Shaping a minibinder against the small subunit of 3-isopropylmalate dehydratase

The surface we are looking at is a largely hydrophobic patch, built from helices and bordered by loops, on the small subunit of 3-isopropylmalate dehydratase. A helical minibinder of 63 residues covers it.

Here is the target: MTGRDRDWVFTGRARVFADDDINTDQIMPRRGFELPPEEQSALVLDSIRPGWAATVRSGDILVAGRRFGCGSSRPAPLVLARTGIAAVVAESLGDIFLRNAVAYAVPVLEAPGVLGAVSEGDELDVDIARGAVTNLTTGSAVSATPLPPMLLDTIAAGGVHALLRRDGYLAPIG

And here is the starting binder: PTEEEIFEKFQDIMKAMDEGNEEEAKELIKKIKEDLKELAKKEDPKTVKRLFFIFYLIAGLFQ

Here is the predicted structure of the unmutated complex.
């Protein structure tokens, strides 16, 4: 059993997409909509970096630019997580992507300045409850706004579907 | 509307989603929005905040 104080800390290899405005069509391409979940995840970000999804190792941390996940509602955070991505840290997140990520229990953090502090392959320590990104490779650190307790509780519950299956009771608020 | 009735409606949305009835889920979302407005007039702010938060997440799945 893992300790509760480490439930919000994610340690992993940085996978960097520095461009701003990577939208949900680029994250989760339409051509995969009718495919089984495993085949959908293989197409993640394929239009930007062909074959990238196959290179993801479990626990990798996606590091992105501004307005990552902009566009309309989509289970884009879910297919990202299925590749093995443990958390998404961005200069900023599209509002709908952030909402969908929490709903699907995918850890996210908005960390302005993160692109200046992180290179592809750096080992990161990401704390979404305290709002901190530590680059273990370089010793650099970036402060971010922590996720509020209600978002953390929803992620811990397994997303909004899991939360509602508990007979409608809200998760505890810290 | 009561807090319990609102929770039941959230569960109805989940059921509609599980059954592939996306249009029914969208209609239920519209109805719950009005229920939450009425509840906000008479319920304590912490309860109302939690219920609007759940609504915010659910509605985001259909944007």
């Amino acid at each position: 059993m893992t300790g509760r104080d480490r439930d919000w800390v994610f340690t992993g290899r940085a996978r960097v997409f520095a461009d701003d405005d990577i939208n949900t069509d680029q994250i989760m391409p339409r051509r995969g909509f009718e495919l089984p979940p495993e085949e959908q995840s293989a197409l993640v970000l394929d239009s930007i970096r062909p074959g990238w999804a196959a290179t993801v190792r479990s626990g990798d941390i996606l590091v992105a630019g501004r307005r990552f996940g902009c566009g309309s509602s989509r289970p884009a955070p879910l297919v990202l997580a299925r590749t093995g991505i443990a958390a998404v840290v961005a200069e900023s997140l599209g509002d709908i992507f952030l909402r969908n990520a929490v709903a699907y229990a995918v850890p996210v953090l908005e960390a302005p300045g993160v692109l200046g502090a992180v290179s592809e392959g750096d080992e990161l320590d990401v704390d979404i409850a305290r709002g901190a990104v530590t680059n273990l490779t370089t010793g650099s650190a970036v402060s971010a706004t922590p996720l509020p307790p209600m978002l953390l509780d929803t992620i811990a519950a397994g997303g909004v579907h899991a939360l509602l299956r508990r007979d409608g009771y809200l998760a505890p608020i810290g | 509307p009561t807090e319990e009735e609102i929770f039941e409606k959230f569960q109805d949305i989940m059921k509609a989603m599980d059954e592939g009835n996306e249009e029914e889920a969208k209609e239920l979302i519209k109805k719950i929005k009005e229920d939450l407005k009425e509840l906000a007039k008479k319920e304590d702010p912490k309860t109302v905040k939690r219920l609007f938060f759940i609504f915010y997440l659910i509605a985001g799945l259909f944007q």

The binder's third helix lies across the target's Arg99 to Tyr104 and Met150 to Leu164, while its first helix rests near His161, Leu164 and Tyr169. Every edit is a change to the binder, and the running best begins as this starting design. However believable they look, all the structures and binding effects here are computed, not measured.

Candidate 1. We begin with G60L, in the third helix, where the glycine backbone hydrogen-bonds to the target's Ser73 and Asn100. Grafting G60L onto the running best is predicted to loosen its grip greatly. No reliable bound structure emerges. Glycine lets a helix come very close to its partner, and leucine probably holds it away.

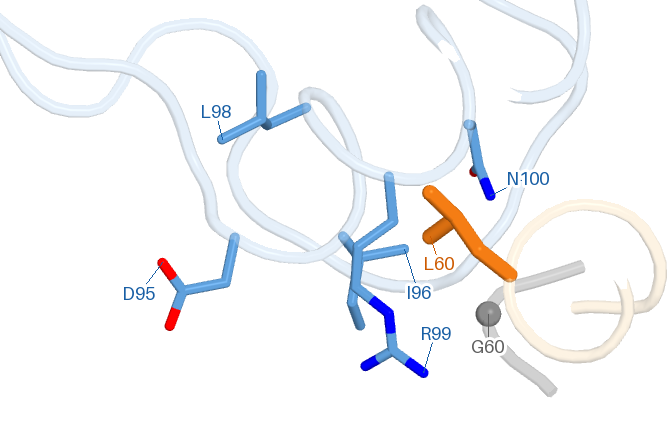
G60L is laid onto the earlier design's pose near target Ile96, Arg99 and Asn100, with the old side chain gray, the new one orange and the target's residues blue. Only one of the repeated predictions is pictured each time, with dashes for its possible hydrogen bonds; the text follows the consensus of the predictions, so the two can differ.

Candidate 2. Next is Y56P. This third-helix tyrosine lies against the target's Arg99 and makes a backbone hydrogen bond to it. Y56P yields a binder predicted to grip far less firmly than the running best. Its placement is uncertain. Proline removes the aromatic ring and lacks the amide hydrogen a helix needs, so both contact and fold may suffer.

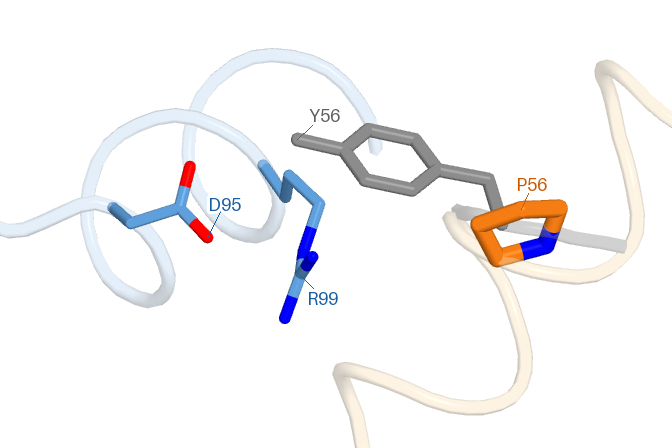
Y56P is shown with target Asp95 and Arg99.

Candidate 3. Over in the first helix, F10I replaces a phenylalanine resting on the target's Leu164. The F10I variant is predicted to bind less avidly than the running best. We get no dependable pose. Isoleucine is still hydrophobic, but it is shorter and may not fill the space the ring does.

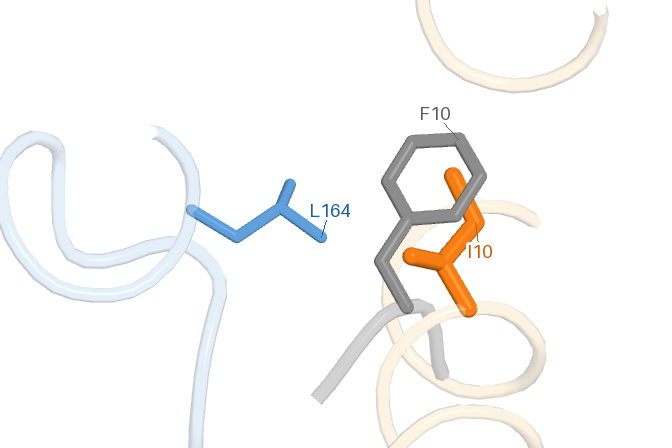
F10I is shown with target Leu164.

Candidate 4. Y56G takes us back to the tyrosine on the target's Arg99. The predicted effect on affinity is detrimental. The binder finds no convincing position, presumably because glycine offers the arginine no side chain and makes the helix more flexible.

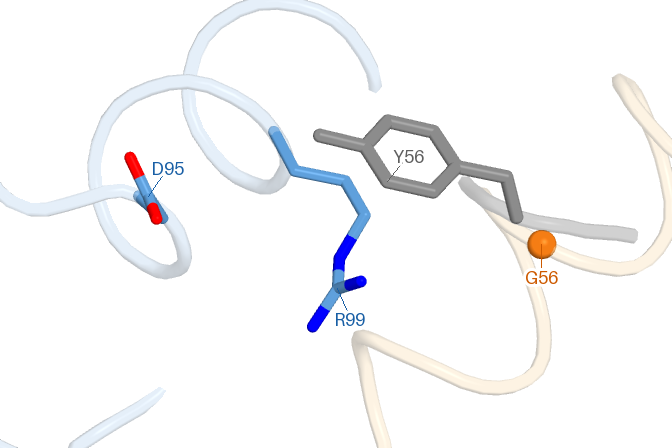
Y56G is shown beside target Asp95 and Arg99.

Candidate 5. L57M changes a third-helix leucine nestled against the target's Val102, Thr154 and Val160. When L57M is introduced into the running best, predicted binding declines. There is no trustworthy complex to inspect. Methionine is similar in size but unbranched and more flexible, which suggests that shape matters here.

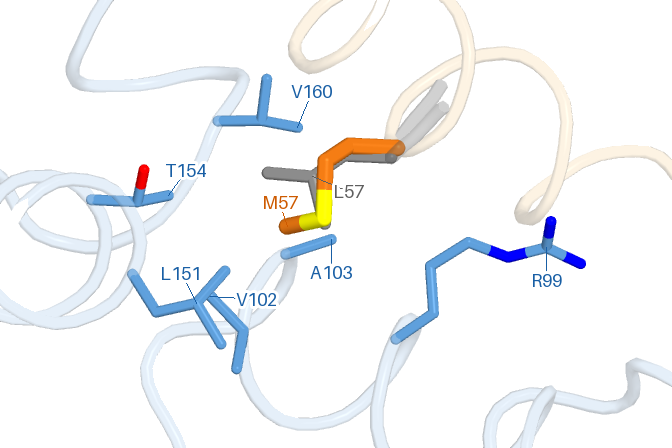
L57M is shown among target Val102, Ala103, Thr154 and Val160.

Candidate 6. Now we take Q11F, M14E, I54L and Q63G together. In the first helix, Gln11 grazes the target's Leu164, and Met14 contacts its His161 and Leu164. The binder's Ile54 also meets Leu164, and its terminal Gln63 meets Ile96. With these edits in place, binding is expected to be much weaker than for the running best. No pose is well defined. A charged glutamate beside Leu164 is a plausible culprit, but we cannot separate the edits.

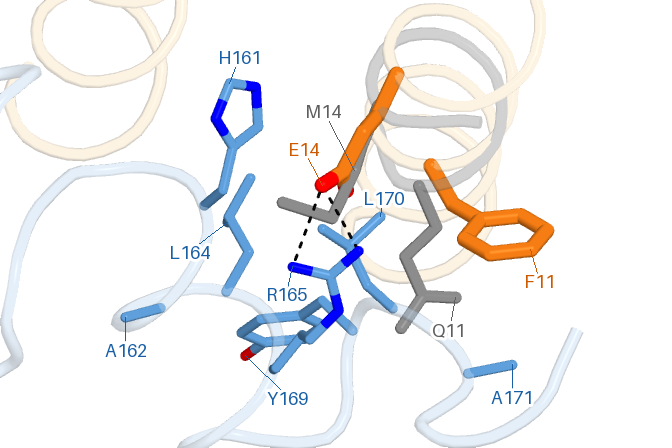
M14E and Q11F are shown near target His161, Leu164 and Arg165.

Candidate 7. Y56W again replaces the tyrosine lying on the target's Arg99. Grafting Y56W onto the running best is predicted to improve its grip. Tryptophan keeps both the packing and the backbone hydrogen bond to Arg99. Since the partner is unchanged, the gain may come from a broader aromatic face against the arginine. This becomes the running best.

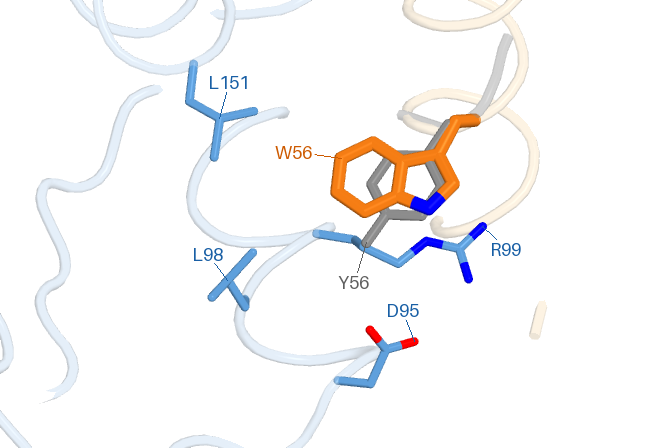
Y56W is shown with target Leu98, Arg99 and Leu151.

Candidate 8. Here we combine F7I, Q11L, R50F and F53H. In the first helix, Phe7 touches the target's Leu164 and Tyr169, and Gln11 has no lasting contact. In the third, Arg50 forms a salt bridge with the target's Asp167, and Phe53 sits on its Met150 and Leu151. These edits yield a binder predicted to grip less firmly than the running best. Ile7 keeps only Tyr169, Leu11 reaches Leu170, Phe50 trades the salt bridge for Leu163, and His53 adds a hydrogen bond to Thr154. Other contacts shift too, with the binder's Phe10 leaving Leu164 and its Trp56 losing the bond to Arg99. The new contacts apparently do not repay the losses, though no one edit can be blamed.

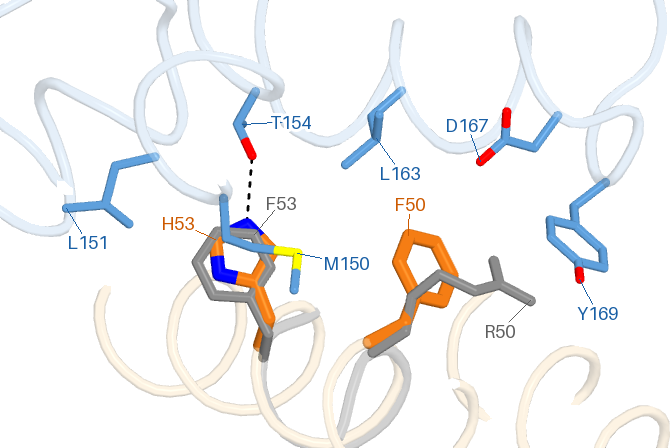
F53H and R50F are shown with target Met150, Leu151, Thr154, Leu163 and Asp167.

Candidate 9. L57Y changes the leucine that meets the target's Val102, Thr154 and Val160. The L57Y variant is expected to bind far less avidly than the running best. It has no credible docked arrangement. A rigid ring with a polar tip probably cannot fit where leucine does.

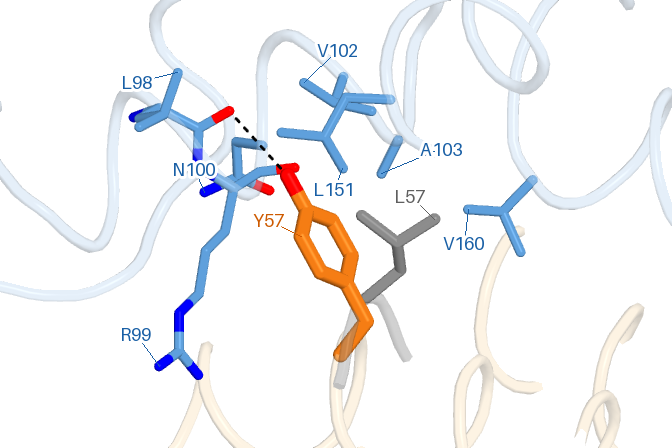
L57Y is shown among target Val102, Ala103, Leu151 and Val160.

Candidate 10. I32A is in the second helix, at a position with no persistent target contact. The expected effect on affinity is detrimental. Alanine makes no such contact either, so the interface does not explain this. Perhaps the isoleucine supports the binder's own fold.

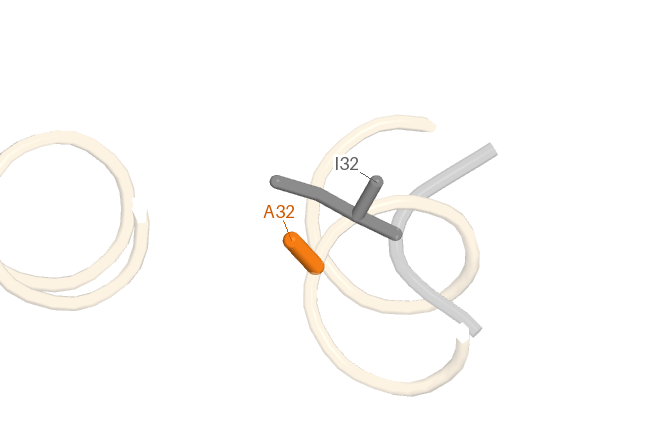
I32A is shown, with no target residue close enough to draw.

Candidate 11. T47I changes a third-helix threonine that makes no regular contact with the target. When T47I is introduced into the running best, predicted binding improves. The isoleucine just brushes the target's Tyr169, and the binder's Ile54 now packs against that ring. A more hydrophobic neighbour may help settle this edge of the interface. We carry T47I forward alongside Y56W.

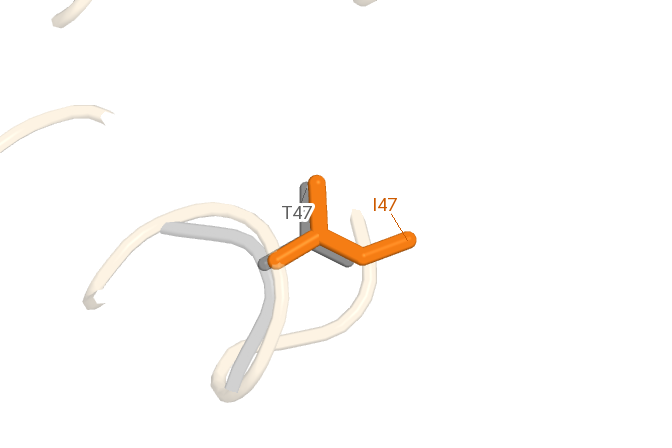
T47I is shown, with no target residue within drawing range.

Candidate 12. M17I replaces a first-helix methionine that lightly touches the target's His161. With M17I in place, modelled binding is weaker than for the running best. That touch disappears, as does the contact between the binder's Ile54 and the target's Tyr169. The shorter, branched side chain may subtly shift how the helices sit.

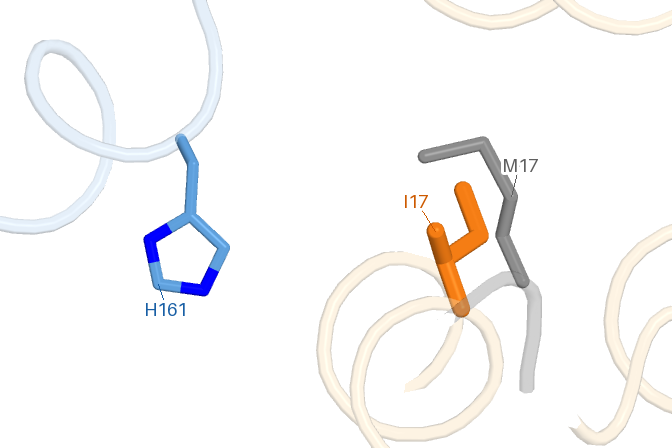
M17I is shown with target His161.

Candidate 13. L57F revisits the leucine, which now contacts the target's Val102 and Val160. Grafting L57F onto the running best is predicted to loosen its grip sharply. The pose cannot be pinned down. Phenylalanine has no hydroxyl, so tyrosine's polarity is unlikely to be the whole problem here. Taken with methionine, the rings suggest a space closely matched to leucine.

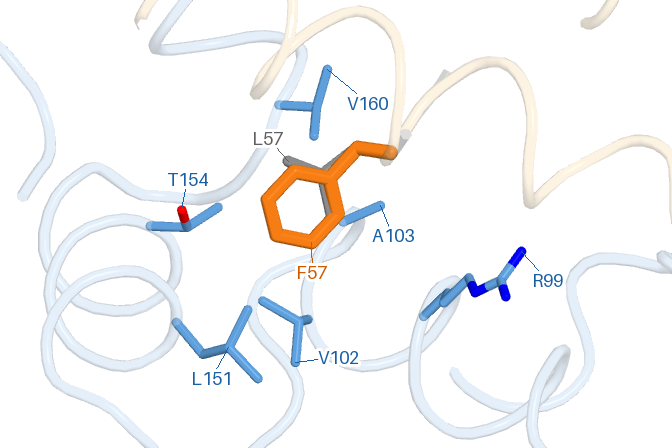
L57F is shown among target Val102, Ala103, Thr154 and Val160.

Candidate 14. Consider E4D, R50L, F53L and A59V. The first-helix Glu4 has no stable target contact. Along the third helix, Arg50 lies on the target's Tyr169, Phe53 covers its Met150, Leu151 and Thr154, and Ala59 skims its Arg99. The set yields a binder predicted to grip much less firmly than the running best. No clear binding mode appears. Shrinking residues 50 and 53 could leave gaps, and valine could crowd Arg99, but their effects are entangled.

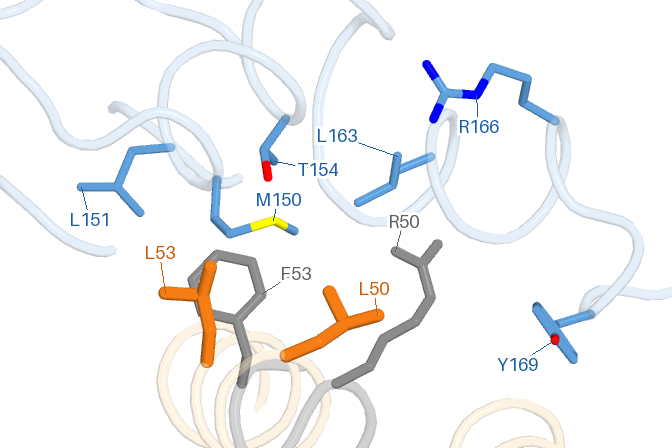
R50L and F53L are shown with target Met150, Leu151, Thr154 and Tyr169.

Candidate 15. Now come E3A, E8R, F10Y and F62L. In the first helix, Glu3 contacts the target's Leu170, Glu8 has no consistent partner, and Phe10 rests on the target's Leu164. The third-helix Phe62 only grazes the target's Ser73. This variant is predicted to bind more avidly than the running best. Tyr10 keeps an aromatic ring on Leu164, Ala3 and Leu62 touch their old partners only lightly, and Arg8 finds none. The binder also loses the backbone bonds from Trp56 to Arg99 and Gln63 to Ser73, and the packing of Ile58 on Val160. The contacts therefore do not explain the gain, and no single edit earns the credit. All four join the running best.

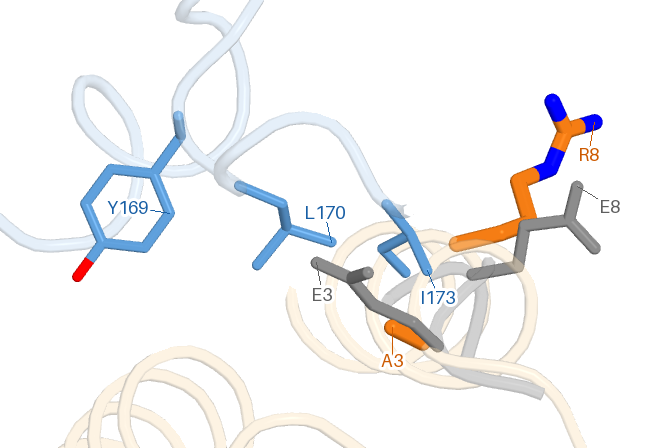
E3A and E8R are shown with target Tyr169, Leu170 and Ile173.

Candidate 16. G60H replaces the glycine whose backbone bonds to the target's Ser73 and Asn100. The predicted effect on affinity is detrimental. Histidine keeps the Ser73 bond and lies against Ile96 and Arg99, but the Asn100 bond goes. So do the binder's Leu61 bond to Ser73 and its Lys49 contact with Met150, although its Ile54 and Trp56 gain packing. As with leucine, the added bulk probably displaces the helix.

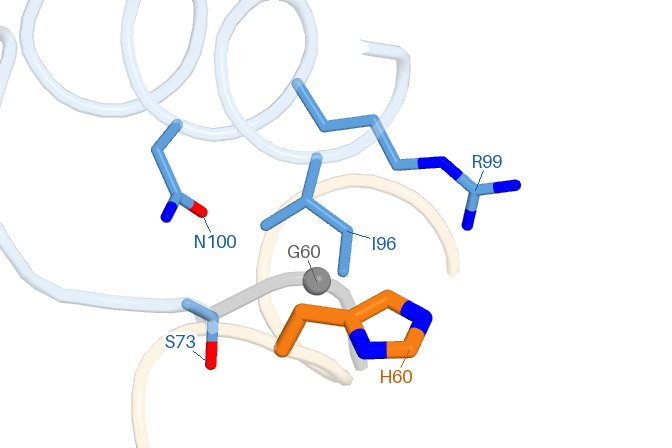
G60H is shown with target Ser73, Ile96, Arg99 and Asn100.

Candidate 17. This one combines A3L, F53I, L61T and Q63W. The binder's Ala3 brushes the target's Leu170, Phe53 covers Met150, Leu151 and Thr154, and Gln63 touches Ile96. Its third-helix Leu61 lies against Asn100, Ala103 and Tyr104, with a backbone bond to Ser73. When these edits are introduced, predicted binding declines steeply. Leu3 has no steady partner, Ile53 keeps only Met150, and Trp63 merely skims Ser73. Thr61 keeps Tyr104 and hydrogen-bonds to His161, but gives up the other contacts. Despite some new packing elsewhere, the binder's Phe7 leaves Leu164 and Tyr169, and its Asp18 loses a bond to His161. Reduced hydrophobic coverage is a reasonable explanation for the set as a whole.

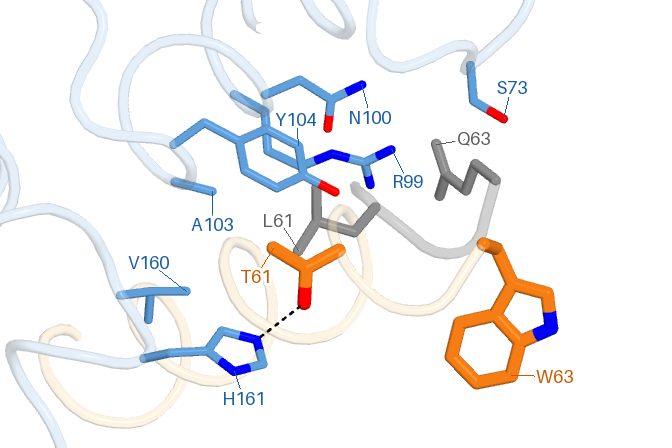
L61T and Q63W are shown with target Ser73, Asn100, Ala103, Tyr104 and His161.

Candidate 18. W56Y puts tyrosine back in place of the tryptophan on the target's Arg99. With W56Y in place, binding is expected to be weaker than for the running best. Tyrosine still meets Arg99, so the larger ring again seems to be what helps, even with the backbone bond gone.

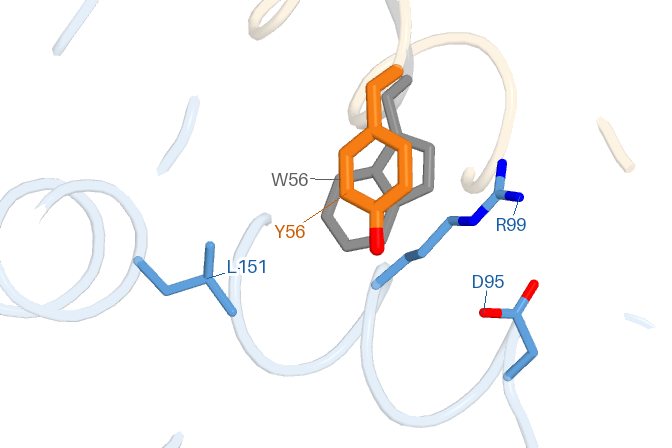
W56Y is shown with target Asp95, Arg99 and Leu151.

The best design overall is therefore candidate 15, carrying E3A, E8R, F10Y, T47I, Y56W and F62L. Its modelled interface is well defined, and it is predicted to bind far better than the start.

Here is its sequence: PTAEEIFRKYQDIMKAMDEGNEEEAKELIKKIKEDLKELAKKEDPKIVKRLFFIFWLIAGLLQ

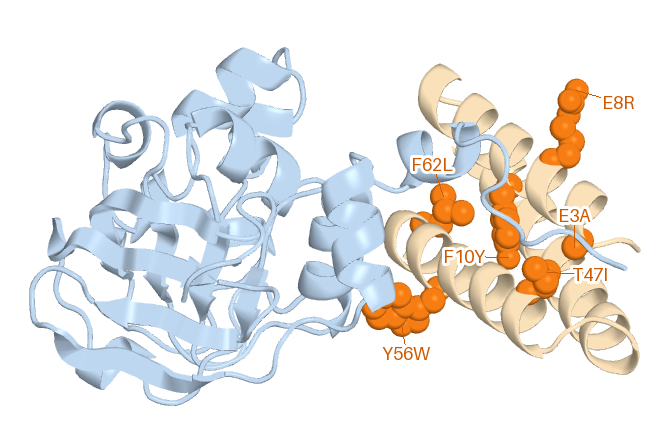
The whole final complex is shown with the target pale blue, the binder pale orange and the side chains that differ from the start as orange spheres.

So what does this target want? Along the binder's third helix, the predictions favor a broad aromatic at 56, with tryptophan the best of those tried against the target's Arg99. They favor leucine at 57, against Val102, Ala103 and Val160, and glycine at 60, where the backbone approaches Ser73 and Asn100. Isoleucine is preferred to threonine at 47, near Tyr169.

The best design also keeps its Phe53 on the target's Met150, Leu151 and Thr154, and its Leu61 on Asn100, Ala103 and Tyr104. An aromatic at binder position 10 covers the target's Leu164, together with the binder's Phe7, Met14 and Ile54. At the rim, the binder's Gln11, Asp18 and Arg50 supply hydrogen bonds. Apart from the ring at 10, these choices rest on the modelled structure or on grouped edits, so hold them more loosely.

The predictions argue against bulk at 60, rings or methionine at 57, proline or glycine at 56, and isoleucine at 10 or 17. They also favor keeping the binder's Ile32, even though it makes no steady contact with the target.